The target was a helix-turn-helix protein from Lactobacillales, possibly a single domain of a longer chain. Its sequence: MADIANLDTIKWLFNNKSGYKIAKDTGIAQSTISRFQTGETKLENMRFSHAIKLTNYAENIKKEHNL

The starting binder was an antibody Fv: VH: EVQLVESGGGLVQPGGSLRLSCAASGFTFGDHTMNWVRQAPGKGLEWVGEILSFLNRGTTHYAESVKGRFTISRDDSKNSLYLQMNSLKTEDTAVYYCARLTYEKLPNGRVIQYLDPWGQGTTVTVSS VL: DIVMTQTPLSLSVTPGQPASISCKSSQSLQYGDGNNLLNWVLQKPGQSPQRLIYEASNRFSGVPDRFSGSGSGTDFTLKISRVEAEDVGVYYCMQLADNPTFGQGTKLEIK

Folding the sequences together gives this model.
Amino acid sequence: MADIANLDTIKWLFNNKSGYKIAKDTGIAQSTISRFQTGETKLENMRFSHAIKLTNYAENIKKEHNL
Amino acid sequence: EVQLVESGGGLVQPGGSLRLSCAASGFTFGDHTMNWVRQAPGKGLEWVGEILSFLNRGTTHYAESVKGRFTISRDDSKNSLYLQMNSLKTEDTAVYYCARLTYEKLPNGRVIQYLDPWGQGTTVTVSS
Amino acid sequence: DIVMTQTPLSLSVTPGQPASISCKSSQSLQYGDGNNLLNWVLQKPGQSPQRLIYEASNRFSGVPDRFSGSGSGTDFTLKISRVEAEDVGVYYCMQLADNPTFGQGTKLEIK
């Protein structure tokens, strides 16, 4: 996978999975996910490594869409 | 045709073990999160656990009622999902279904999620 | 885990009459910009569950328009405007935002 961060993909993820589930699946701390999901912390302030991880996680989910 | 077929159910005594299988066909099995869901006689549906796709390292999660006793695995080369059940209890008596977690992109671009297909189920009876 | 609670657990309905099923979740299923991550499924007698409604109010292809879903946050409702014999079965609300969880089920019968 390319090392790409995509904010639109991350926003999709936050609209479709709980922060608890995202944390369990990615290993990112739930409190970190919660702060971004609630808007307490701005998405542009996200650590780049977390943004890549969340983008990749969401894109892997989307690969299951072919119908 | 997309299809899931469970097998391996039977009668076991409490404390025993049993291994269920779910054979998948008609889709790229390795790309999908797979789930086990059970239904006790006369009762509702209860999620048992999941195994994520190999792109997510095949991570597993379990319901508290089975954690430590049940193990989910997959063999993508055989398009097969497994449930190893150990230390069985009478309350584990149920029909066990496998189900695919599907993410579908709609024409308007929205991505939705649902469980489909479901297998026809395999019956596990835990009785002295 | 997100606990899903259905009422009633059983309905006996004269054909042609309406039916209404309530589902409540222990925490909001409204995620992000307002998605309500609630599905309804139907299990007909002797069959595996089948999909009915996604995101609280949207019918899957092939689902008759007499089925409608509504609600948001923690409170959801499934309505059948005129019950037909083929609607017999057990209805479950379900969420996939976290570990999948189901309501207890509502058994719909014809009287």

The site was largely helical, with a lysine-rich stretch from W12 to D25 and a C-terminal stretch from Y57 to L67. Binder residues carry H: or L: for the heavy or light chain, target residues have no prefix, and numbering is sequential along each chain. All structures and effects on binding were computational predictions, not measurements.

## Mutant 1: CDR-H3

H:L101→F + H:Q113→R was predicted to be harmful relative to the starting design, the first incumbent. H:L101 had made no consistent target contact, whereas H:Q113 had hydrogen-bonded to K17 and the N16 backbone. The mutant could not be placed reliably. Arginine beside K17 may have caused repulsion, but the larger phenylalanine could also have disturbed the loop.

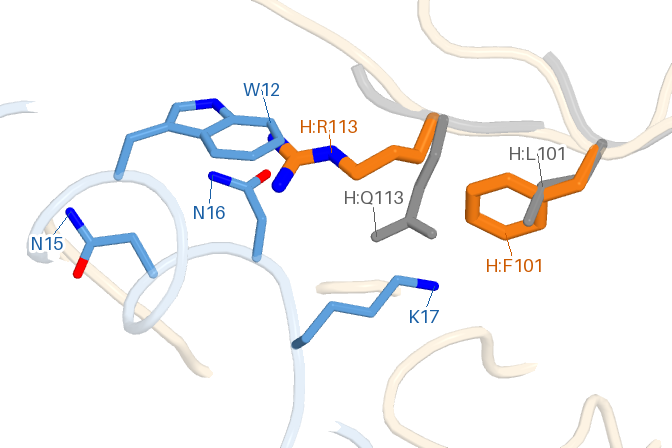
H:L101→F + H:Q113→R overlaid on the earlier pose near W12, N15, N16 and K17, with old side chains gray, new ones orange and target residues blue. Dashes in these pictures mark polar contacts in a single prediction; the text counts only contacts that most of the models share.

## Mutant 2: CDR-L3

L:A97→L ranked lower than the incumbent. The alanine had hydrogen-bonded through its backbone to S18, in a target loop, and with leucine no convincing binding mode emerged. Perhaps its branched side chain fitted poorly where the backbones approached so closely.

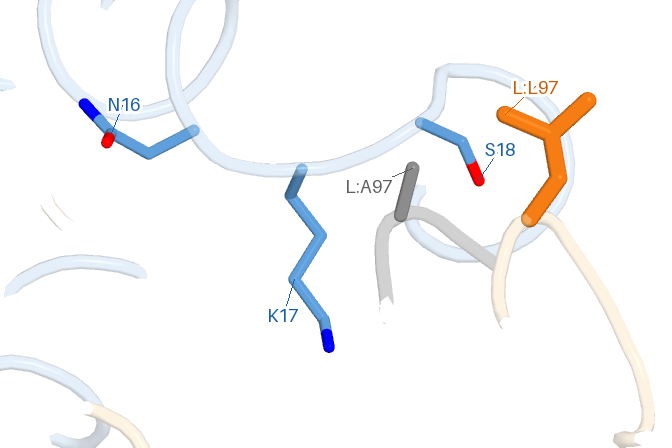
L:A97→L beside N16, K17 and S18.

## Mutant 3: CDR-H3

H:Y103→R was predicted to be deleterious. The tyrosine had spanned both stretches of the site, hydrogen-bonding to K17 and lying against K17, I61 and H65. Arginine left the complex uncertain, plausibly because it brought positive charge between a lysine and a hydrophobic isoleucine.

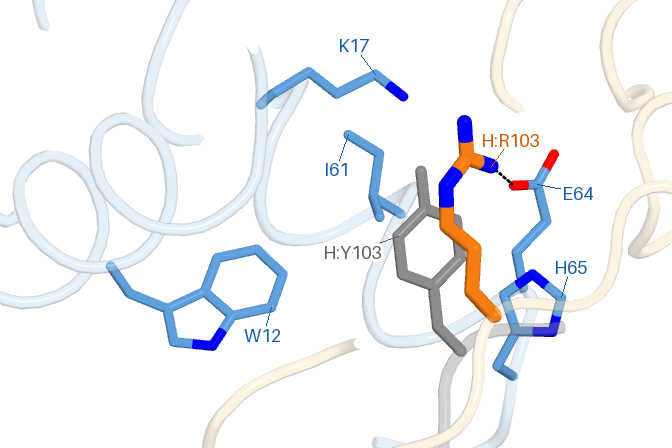
H:Y103→R among W12, K17, I61, E64 and H65.

## Mutant 4: CDR-H1

H:D31→Y was predicted to be neutral and was not kept. Aspartate and tyrosine both rested against E64, suggesting that this contact depended little on size or charge.

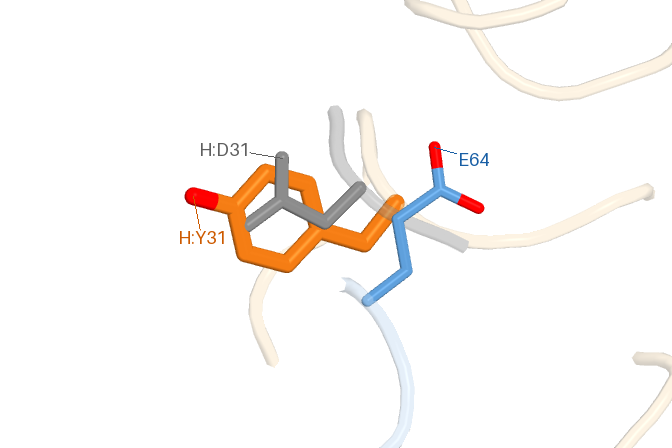
H:D31→Y next to E64.

## Mutant 5: CDR-H3

With H:Y103→K, predicted affinity was lower. The ring that had touched K17, I61 and H65 was gone, and the mutant had no dependable placement. As with arginine, a cation near K17 seemed the likely problem.

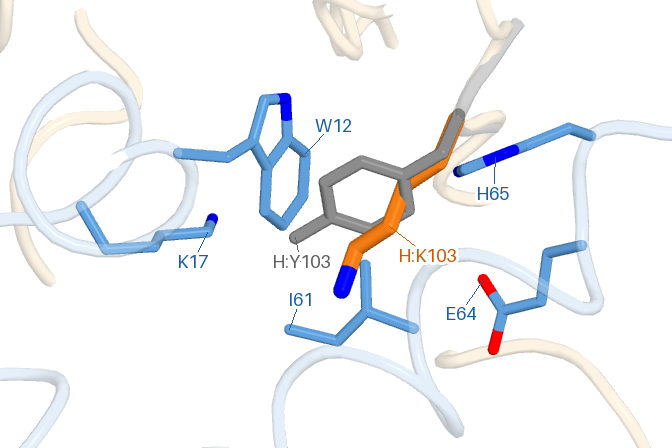
H:Y103→K overlaid on the earlier pose, with W12, K17, I61, E64 and H65.

## Mutant 6: CDR-H2 and CDR-H3

H:N56→L + H:Y103→M was predicted to be beneficial and became the incumbent. Leucine lay against Y57, as asparagine had. Methionine gave up the tyrosine's hydrogen bond but still nestled against K17, I61 and H65. Elsewhere, H:V111 shifted from W12 to N16, H:Q113 traded its bond to the N16 backbone for packing against K17, and L:Q27 gained a hydrogen bond to Y20.

Leucine may have suited the aromatic Y57 better than an amide did, and flexible, uncharged methionine may have conformed well to I61 and the aliphatic stem of K17. Neither swap was tested alone, so the credit belonged to the pair.

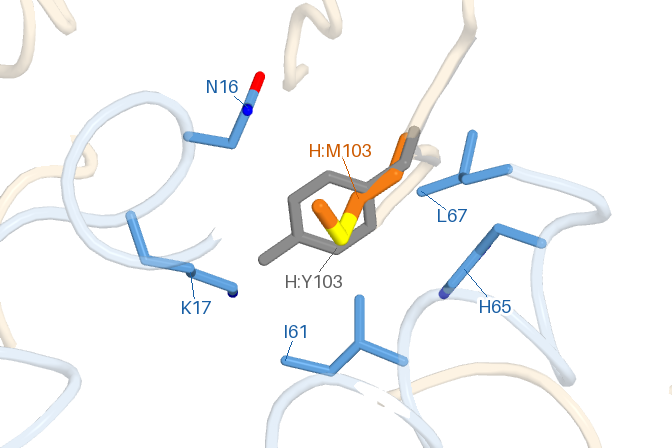
H:Y103→M near N16, K17, I61, H65 and L67, with the old binder overlaid on the new pose.

## Mutant 7: CDR-L3

L:D98→V ranked lower than the new incumbent. Valine preserved the contact with Y20 but could not replace the aspartate's salt bridge to K24, and H:K105 also lost touch with L67. The missing charge pair was the simplest explanation.

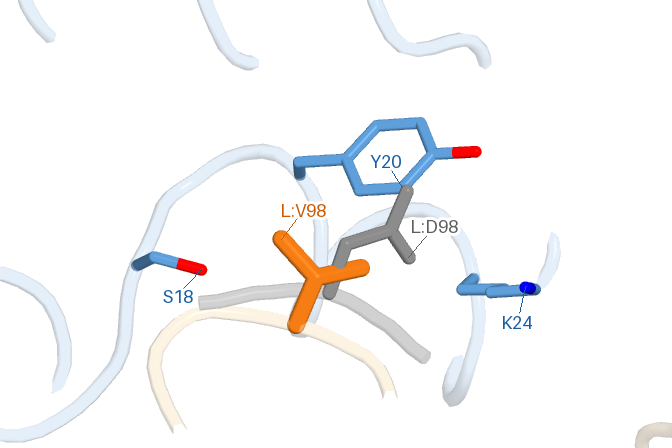
L:D98→V with S18, Y20 and K24.

## Mutant 8: CDR-H3

H:K105→P was predicted to be helpful and was carried forward. Both residues touched the target's terminal L67, but with proline H:Q113 recovered its hydrogen bond to the N16 backbone. Proline restricts backbone motion and may have steadied the loop in a useful shape.

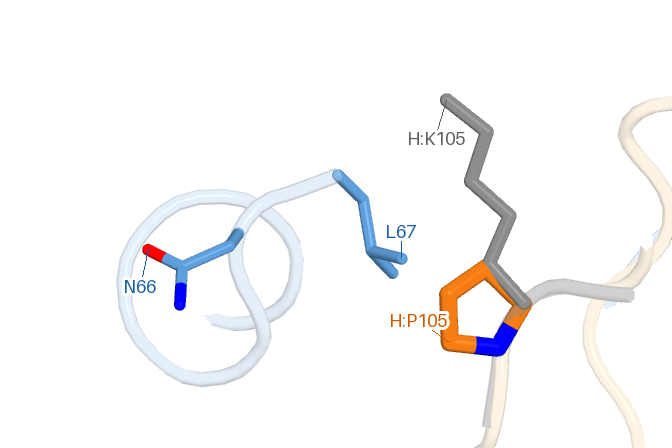
H:K105→P beside target residues N66 and L67.

## Mutant 9: CDR-L1

Predicted affinity was lower with L:S28→R. Serine and arginine each only grazed Y20. L:N35 gained a hydrogen bond to the N15 backbone, while L:I2 parted from Y20 and L:N99 from K24. The contacts at the swapped position did not explain the drop.

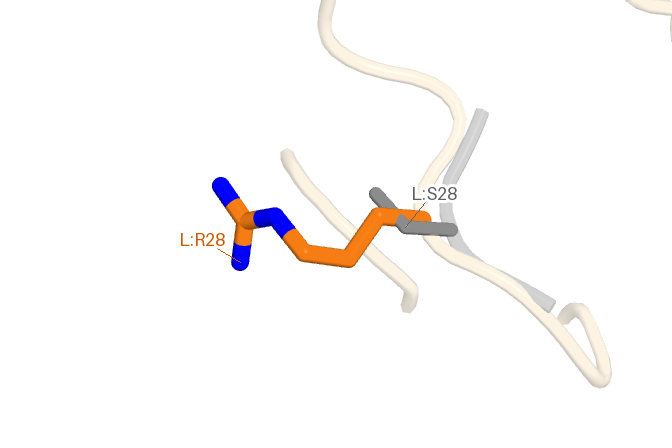
L:S28→R, with no target residue near enough to draw.

## Mutant 10: CDR-H2 and CDR-L1

H:S53→I + L:Q27→I ranked far lower. In the incumbent, H:S53 had hydrogen-bonded to E64, and L:Q27 had both touched and hydrogen-bonded to Y20. Isoleucine side chains can make neither bond, and the mutant found no trustworthy docking. Lost polar contacts probably mattered, though either swap could have dominated.

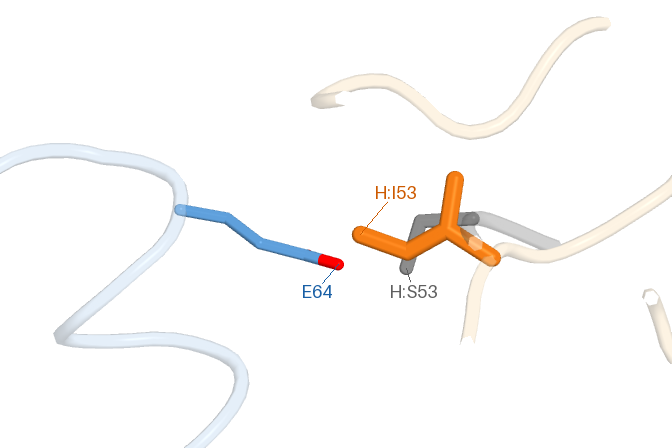
H:S53→I overlaid on the earlier pose beside E64.

## Mutant 11: CDR-H2

H:E50→W was predicted to be severely deleterious. The glutamate had formed a salt bridge with K21, despite sitting near the like-charged D25. With tryptophan the binding geometry was unresolved. Losing the bridge, adding a bulky ring, or both apparently outweighed any relief from repulsion.

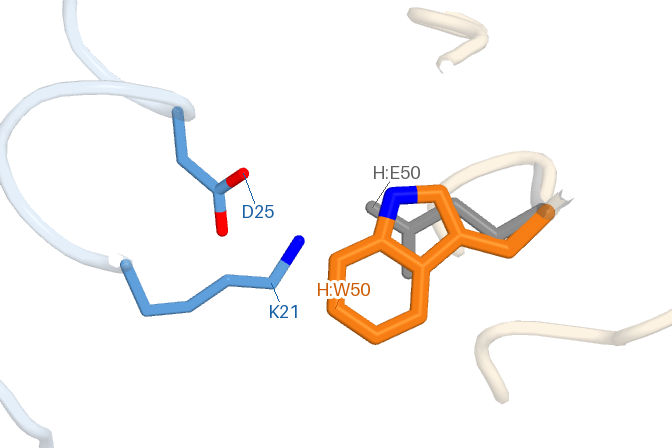
H:E50→W overlaid on the earlier pose, with K21 and D25.

## Mutant 12: CDR-H1

H:D31→T was predicted to be harmless but no improvement, so the incumbent stood. Threonine stayed against E64, removed the neighbouring like charge and added a backbone hydrogen bond to H65. That these changes brought no gain again suggested a tolerant position.

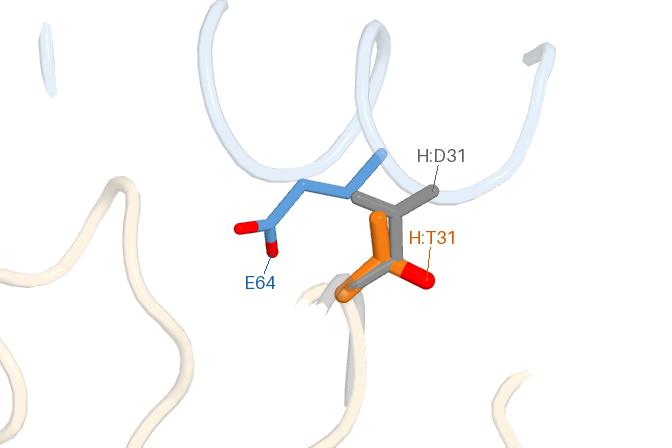
H:D31→T next to E64.

## Mutant 13: CDR-H3

H:P105→L + H:Q113→E was predicted to be harmful. Leucine still touched L67. Glutamate formed a salt bridge with K17, replacing the glutamine's hydrogen bond and packing there, and the bond to the N16 backbone disappeared. H:L55 also lost K63, and L:I2 lost Y20.

Unlike glutamine, a charged glutamate side chain cannot donate a hydrogen bond, and removing proline may have loosened the loop. Either could have outweighed the new salt bridge.

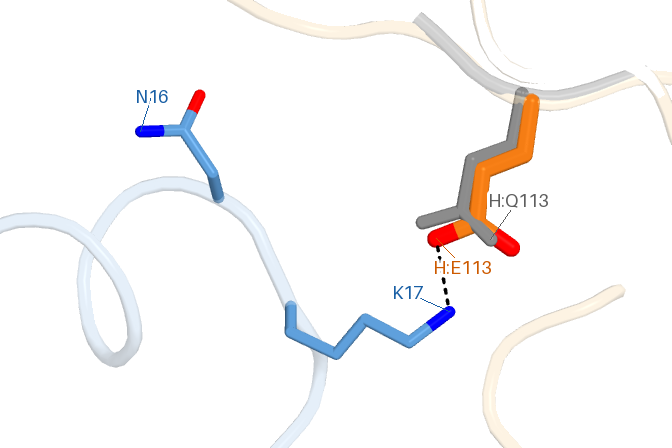
H:Q113→E facing N16 and K17.

## Mutant 14: CDR-H1 and CDR-L1

H:D31→T + L:D33→E ranked lower. Threonine again kept the contact with E64. L:D33 had only brushed N15, whereas glutamate made a backbone hydrogen bond to it, and H:L55 lost K63. Since the threonine alone had been neutral, suspicion fell on L:D33→E or the combination, although the local contacts offered no clear reason.

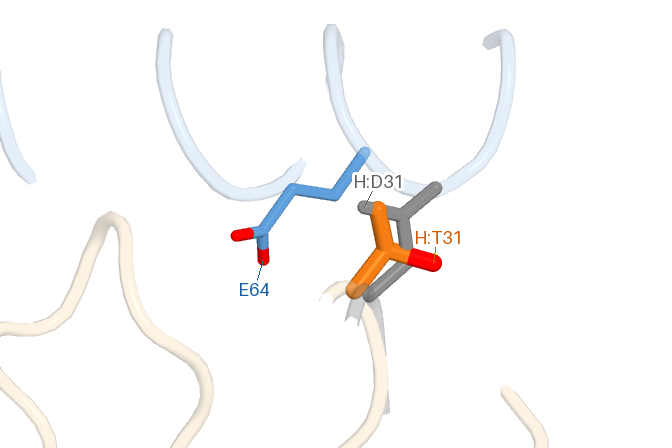
H:D31→T shown with E64.

## Mutant 15: CDR-H2 and CDR-L3

Predicted affinity was much lower for H:L52→V + L:D98→Y. H:L52 had leaned on D25, while L:D98 had touched Y20 and paired with K24. The mutant's placement was too uncertain to read new contacts. Removing the aspartate's charge probably hurt again, but the shorter valine or bulky tyrosine may have added to the damage.

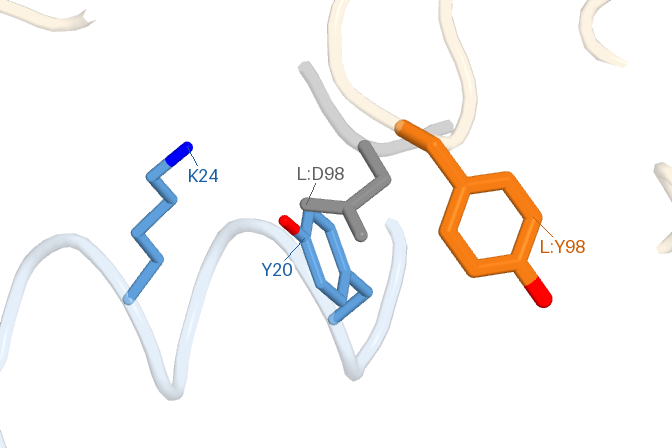
L:D98→Y near Y20 and K24.

## Mutant 16: CDR-L3

L:A97→M ranked higher and became the incumbent. Methionine retained the backbone hydrogen bond to S18 and the contact with Y20, and added packing against S18, although L:I2 lost Y20 and L:N99 lost K24. Its unbranched chain may have fitted where leucine's had not, with the caveat that leucine was tried on an earlier incumbent.

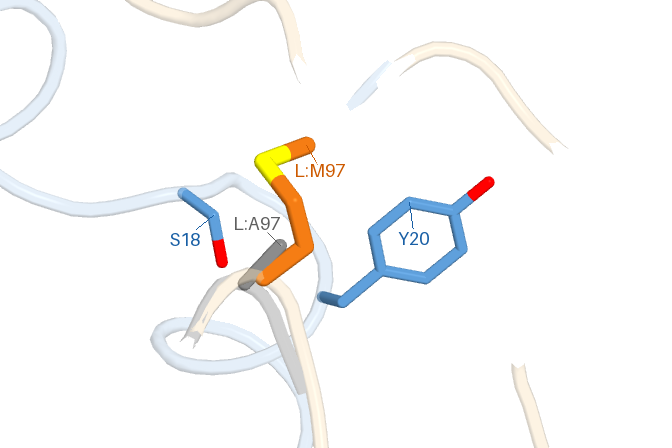
L:A97→M alongside S18 and Y20.

## Mutant 17: CDR-L1

L:L37→T was predicted to be deleterious and was dropped. Leucine had only skimmed S18, and threonine made no persistent target contact. So slight a contact hardly explained the result; the leucine may instead have supported the surrounding loops.

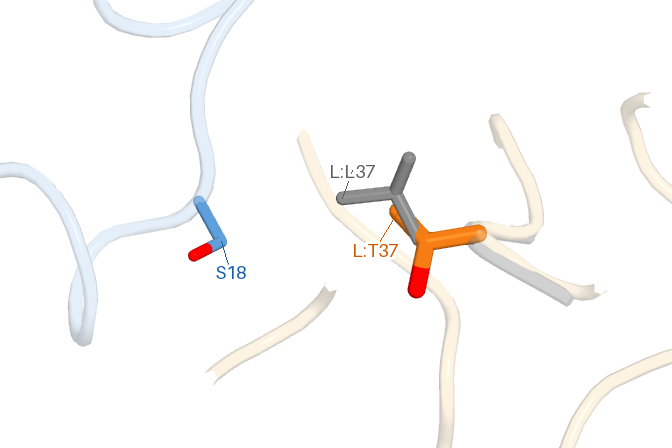
L:L37→T near S18.

## The final design

The best design was mutant 16, carrying H:N56→L + H:Y103→M + H:K105→P + L:A97→M. It ranked far higher than the start, and its interface was predicted with moderate confidence.

Its sequence: VH: EVQLVESGGGLVQPGGSLRLSCAASGFTFGDHTMNWVRQAPGKGLEWVGEILSFLLRGTTHYAESVKGRFTISRDDSKNSLYLQMNSLKTEDTAVYYCARLTMEPLPNGRVIQYLDPWGQGTTVTVSS VL: DIVMTQTPLSLSVTPGQPASISCKSSQSLQYGDGNNLLNWVLQKPGQSPQRLIYEASNRFSGVPDRFSGSGSGTDFTLKISRVEAEDVGVYYCMQLMDNPTFGQGTKLEIK

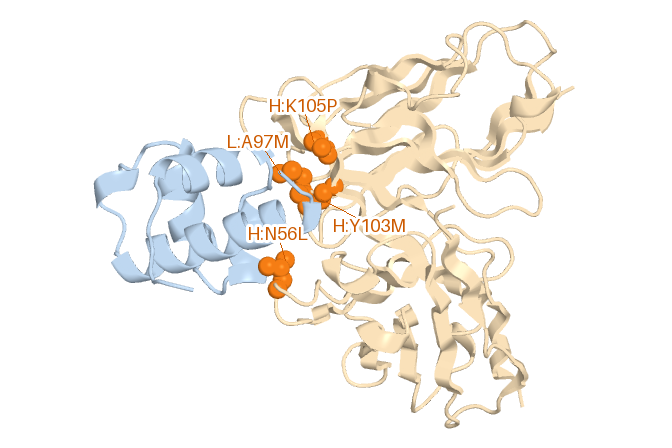
The final complex, with the target pale blue, the binder pale orange and side chains that differ from the start as orange spheres.

## What this target wanted

The predictions favored acidic partners for the target's helical lysines, with H:E50 opposite K21 and L:D98 opposite K24. They favored flexible, uncharged side chains by the target's loop: methionine at L:97 against S18 and Y20, and methionine at H:103 against K17, I61 and H65, the latter introduced together with leucine at H:56 against Y57. Proline suited H:105, beside L67.

Neutral hydrogen-bonding groups also appeared worth keeping, namely H:Q113 for N16 and K17, H:S53 for E64 and L:Q27 for Y20, though that evidence came only from paired swaps. H:31 tolerated aspartate, tyrosine or threonine.

The predictions argued against cations at H:103, leucine at L:97 and removing either salt-bridging acid. They also disfavored arginine at L:28, threonine at L:37 and probably glutamate at L:33, so a faint target contact did not make a position free to change.